A binder for the bacterial 3-hydroxyacyl-CoA dehydrogenase C-terminal domain-containing protein has a mixed surface to satisfy. Nonpolar helix faces lie beside charged side chains and exposed loops, so the binder must bury greasy atoms without leaving polar groups stranded. Everything that follows, structures and outcomes alike, comes from a structural model and is plausible but untested by experiment.

The target sequence is: MRAVAFARQLKQEPVMVADGPGLVRARVVCCLINEAVSALMEGVASAEDIDKAMKLGTNYPYGPLEWADFIGLDTVLGILTGLFKEWGEDRYRPCPLLRHMVAARQLGRKTGQGFFSYNKAE

The starting binder sequence is: SDEELEEERKSIFFKIIRRFLSSLAQSSGDEGKPDAYLAGEMLVEMAENSGNPEITEAVKRLAREFLS

The binder has three helices and 68 residues. Each design is compared with the parent, meaning the best sequence up to that point.

The first design combines I16N, L24E and S28W. In the parent, Ile16 packs against the target's Ala39, Ile50 and Met54, Leu24 lies on its Cys31 and Arg91, and Ser28 hydrogen-bonds to its Glu89. Predicted affinity decreases sharply, and the model cannot place the binder with confidence. Making two nonpolar contacts polar is probably costly, although the bulky tryptophan may share the blame.

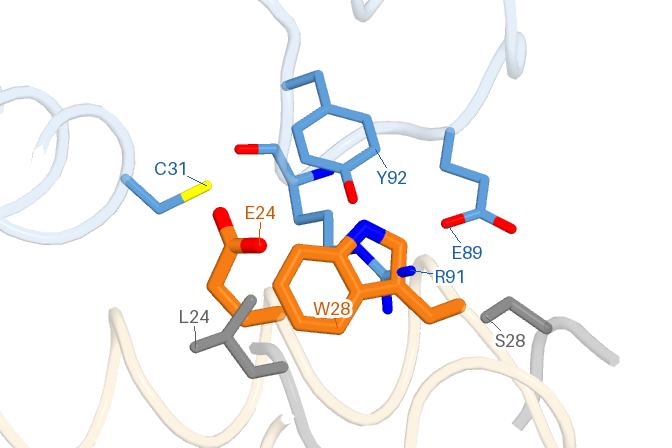
L24E and S28W, overlaid on the parent's pose near target Cys31, Glu89 and Arg91, with old side chains gray, new ones orange and target residues blue. Each close-up shows one of several predicted models, with close polar atoms joined by dashes; the description keeps to bonds found in a majority of the models.

M46V shortens a helix 2 residue that rests on the target's Thr58 and Tyr60. It is predicted to weaken binding. Valine keeps Thr58 but loses Tyr60, presumably for lack of reach.

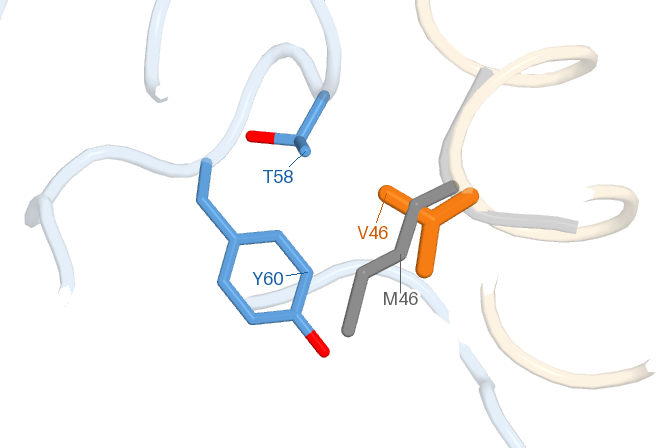
M46V beside target Thr58 and Tyr60.

M46R replaces the same methionine, together with N49S at an asparagine whose backbone hydrogen-bonds to target Asn59. This is a better predicted binder, and it becomes the parent. Ser49 keeps the backbone bond, while Arg46 retains methionine's packing and adds hydrogen bonds to the backbone of target Thr58 and Asn59. A long side chain tipped with donors seems to suit this loop, though the two substitutions are not tested separately.

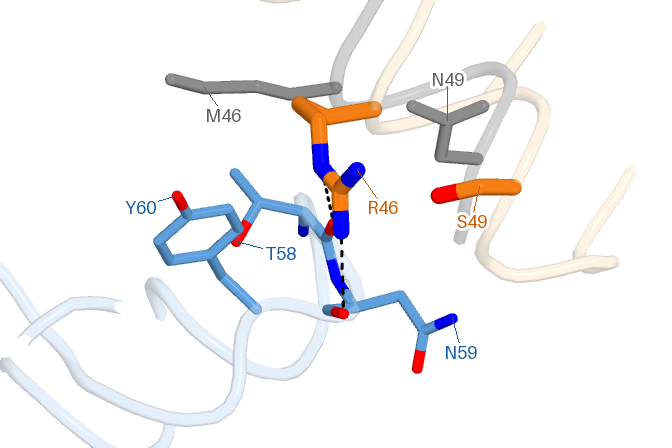
M46R and N49S with target Thr58, Asn59 and Tyr60.

G29M and A39I enlarge two small binder residues that only graze the target, at Glu89 and Val28 respectively. The result is a predicted loss. Met29 reaches target Trp87 and Ile39 packs on target Val28, but the binder's Leu24 slips off Cys31 and its Asp35 off Val28. The added bulk may displace existing contacts.

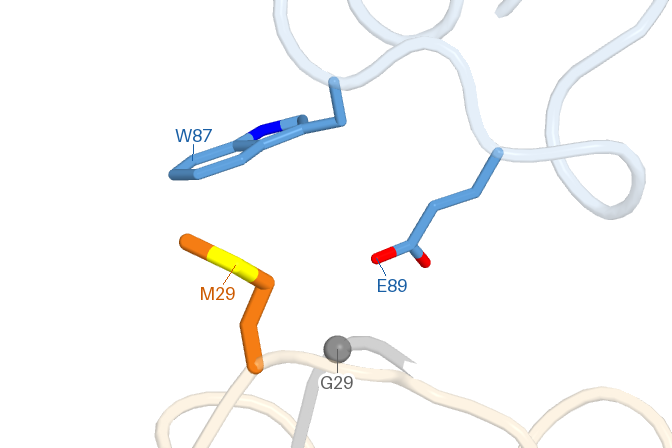
G29M near target Trp87 and Glu89.

The next design pairs D35N with L43F. Asp35 forms salt bridges with the target's Arg27 and Arg91, whereas Leu43 hardly meets its Thr58. By the model, this design is much less likely to bind. Phe43 gains packing on target Leu32 and Thr58, but neutral Asn35 makes no salt bridges. Losing a negative charge between arginines is the likeliest cause, though crowding by phenylalanine remains possible.

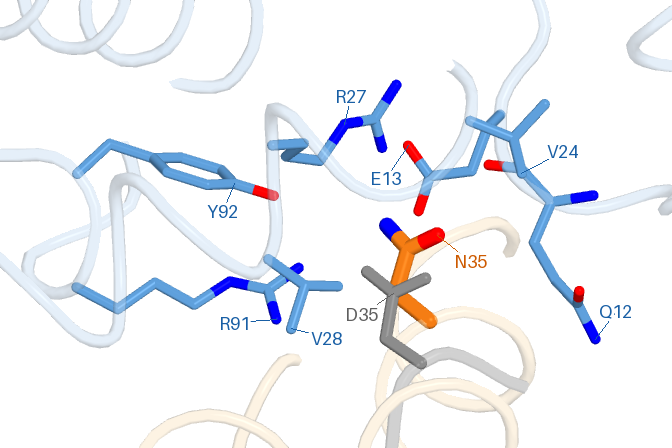
D35N among target Arg27, Val28 and Arg91.

I55V trims a helix 3 residue that packs on target Leu56 and Gly57. Predicted affinity decreases. Valine only brushes Gly57, suggesting that the missing carbon is needed to span the gap.

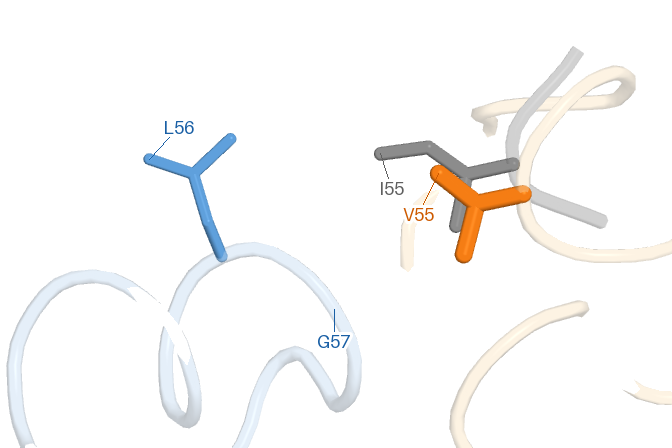
I55V opposite target Leu56 and Gly57.

S50T adds a methyl group to a binder serine in marginal contact with target Leu56 and Asn59. The substitution is predicted to strengthen binding and is carried forward. Thr50 packs against the target's Gly57, Thr58 and Asn59, and elsewhere the binder's Arg9 gains a salt bridge to target Asp49. The methyl probably fills a small space while leaving the hydroxyl available.

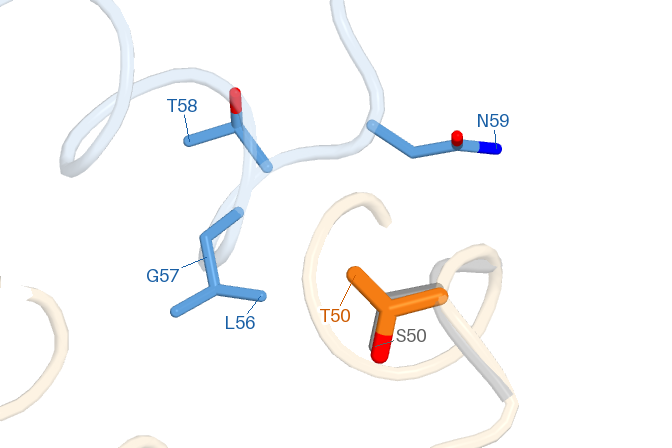
S50T by target Gly57, Thr58 and Asn59, with the earlier binder overlaid on the new pose.

R9M, D30F and R46H come together. Arg9 pairs with target Asp49 and packs on Lys52 and Ala53, Asp30 has no steady partner, and Arg46 holds the target's Thr58–Tyr60 loop. The design is a poorer predicted binder. Met9 keeps the packing without the salt bridge, and Phe30 finds target Trp87. His46 still packs but makes no hydrogen bonds to the loop backbone, which may outweigh the new contact.

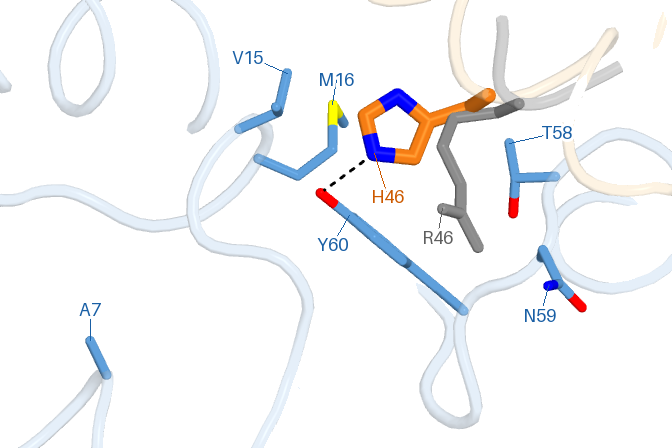
R46H near target Thr58, Asn59 and Tyr60.

I17V shortens a residue lying on target Met54, while R46K exchanges the loop-binding arginine for lysine. Together they are predicted to weaken binding. Val17 nearly loses Met54, and Lys46 packs without the backbone hydrogen bonds. Either could be responsible, but positive charge alone evidently does not reproduce arginine's contacts.

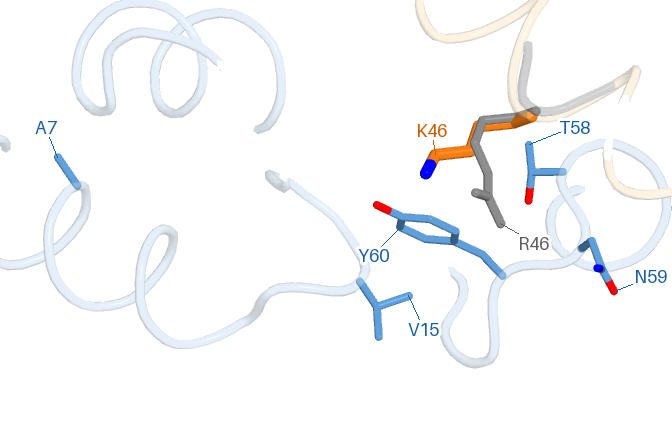
R46K facing target Thr58, Asn59 and Tyr60.

R46K is next combined with T50I, so both substitutions fall at residues touching the target's Thr58 and Asn59. A large predicted loss follows. Lysine again lacks the hydrogen bonds. Ile50 touches the same residues as threonine, but the binder's Ser49 loses its backbone bond to Asn59. Isoleucine may be too large or too nonpolar for this spot.

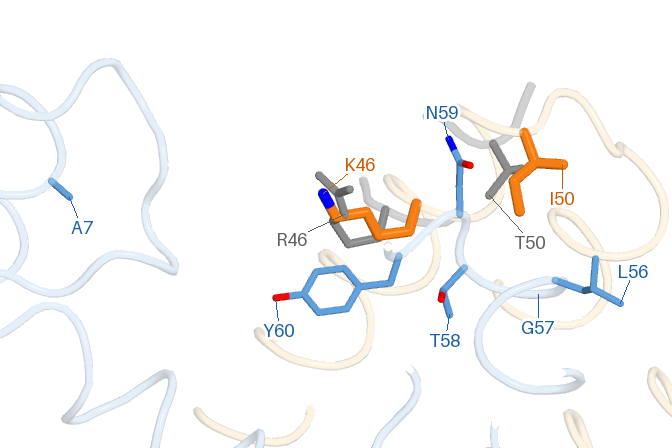
R46K and T50I along the target segment from Leu56 to Tyr60.

R46E, made alone, reverses the charge of the arginine bonded to the target's loop backbone. Predicted affinity decreases steeply. Glu46 still packs on target Thr58 and Tyr60 and hydrogen-bonds to the Asn59 backbone, but the bond to Thr58 disappears, as does the one from binder Ser49 to Asn59. A carboxylate is probably a poor match for backbone carbonyls that arginine can serve as a donor.

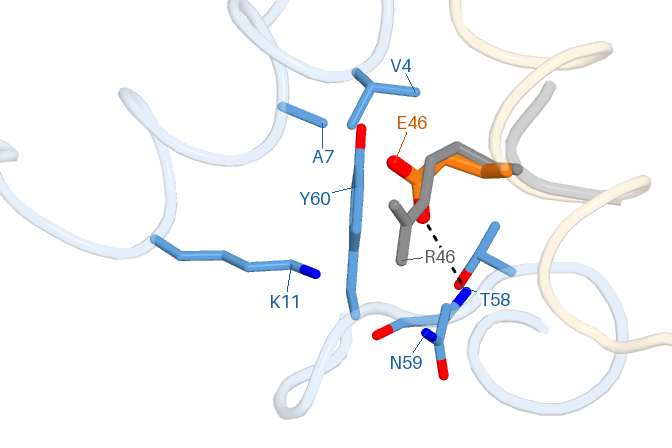
R46E with target Thr58, Asn59 and Tyr60.

S27K replaces a binder loop serine that hydrogen-bonds to target Arg91, and R46L replaces the arginine on Thr58, Asn59 and Tyr60. The model makes this design less likely to bind. Lys27 finds no stable partner, perhaps because Arg91 repels it. Leu46 touches only Thr58, repeating the short reach of valine.

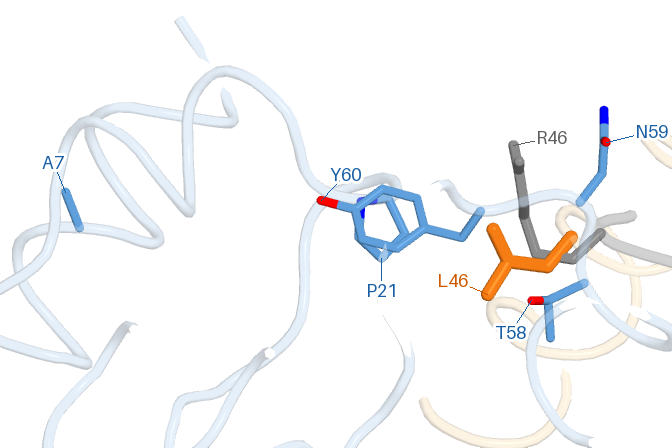
R46L near target Thr58, Asn59 and Tyr60.

E41D shortens a binder glutamate with no lasting target contact. Predicted affinity is essentially unchanged, and the parent is retained. Asp41 also stays clear of the target. The binder's Ser28 loses its hydrogen bonds to target Glu89, which suggests that they contribute little.

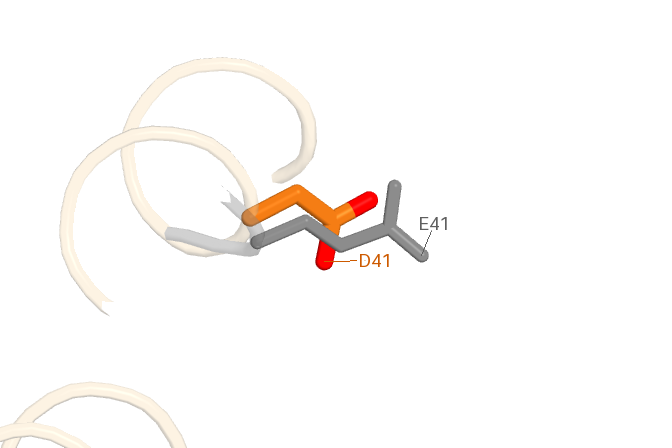
E41D, with no target residue near enough to be drawn.

Another design combines R9Y, F20K and D35Q. Arg9 pairs with target Asp49, Phe20 packs among the target's Val28, Cys31 and Leu32, and Asp35 pairs with its Arg27. This is a far poorer predicted binder, with no reliable placement on the target. Putting lysine into a nonpolar patch and neutralizing the aspartate are both plausible causes, and tyrosine's part cannot be separated.

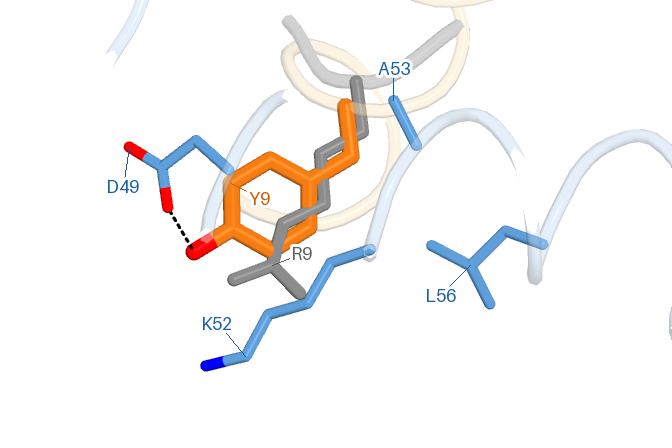
R9Y near target Asp49, Lys52 and Ala53.

G32R, S49N and I55E alter a glycine that skims target Arg91, the serine backbone-bonded to Asn59, and the isoleucine on Gly57. They are predicted to weaken binding greatly, and no dependable pose emerges. Asn49 is compatible with the starting pose, so suspicion falls on placing one arginine beside another and on charging a packing residue.

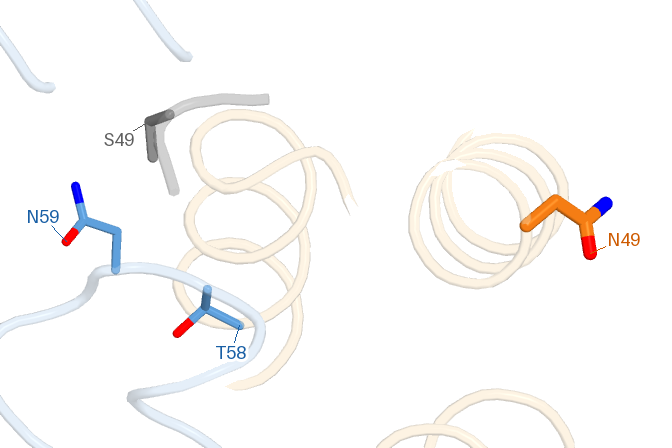
S49N, overlaid on the parent's pose beside target Thr58 and Asn59.

R9L is combined with G29T and P34Y. Arg9 bridges to target Asp49 but also sits close to the like-charged Lys52. Gly29 only grazes target Glu89, and Pro34 has no steady contact. The result is a predicted gain, and all three substitutions are kept. Leu9 packs on target Asp49, Lys52 and Ala53, Thr29 and Tyr34 add no firm contacts, and the binder's Glu31 gains a salt bridge with target Arg27. Relief of repulsion at position 9 may help, but methionine and tyrosine also remove that charge and appear in designs with predicted losses. The contacts do not settle which substitution matters.

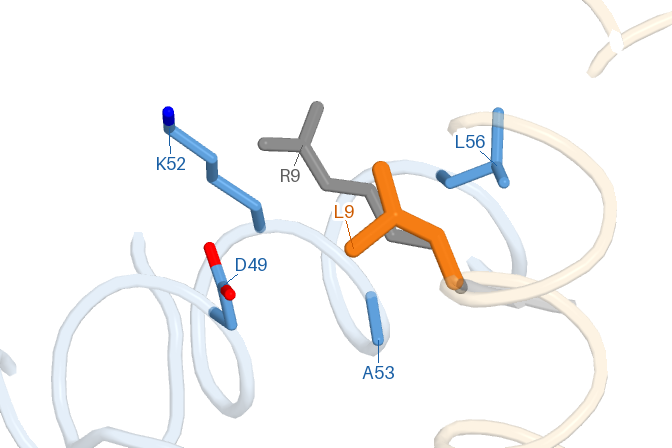
R9L against target Asp49, Lys52 and Ala53.

This design is the best overall. It carries R9L, G29T, P34Y, M46R, N49S and S50T, has a confidently modelled interface, and is a much better predicted binder than the starting sequence.

Its sequence is: SDEELEEELKSIFFKIIRRFLSSLAQSSTDEGKYDAYLAGEMLVERAESTGNPEITEAVKRLAREFLS

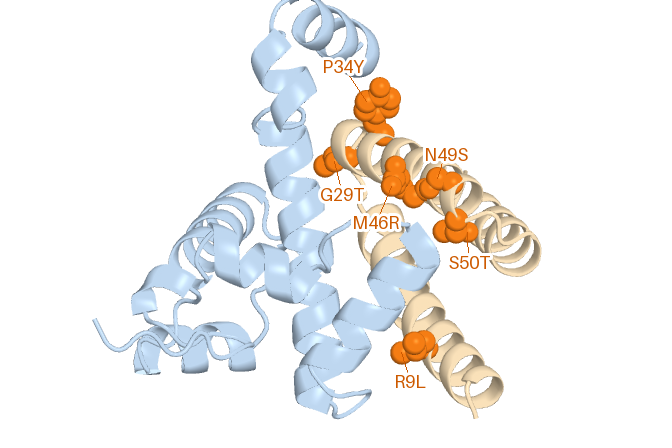
The final complex, with the target pale blue, the binder pale orange and the side chains that differ from the start as orange spheres.

The predictions favor a nonpolar face on binder helix 1, where Ile12, Phe13, Ile16, Ile17, Phe20 and Leu24 cover the target's helices, with leucine acceptable at position 9. They favor acidic binder residues near target Arg27 and Arg91, particularly Asp35, supported by Glu31. Around target Gly57 to Tyr60, they favor arginine at binder position 46 for reach and backbone hydrogen bonds, a compact threonine at 50, and a full-length isoleucine at 55.

The clearest things to avoid, by the model, are a short or acidic residue at binder position 46 and a smaller one at 55. Designs with several substitutions also argue, less directly, against making packing residues polar, neutralizing Asp35, placing positive charge near target Arg91, and adding bulk that displaces established contacts.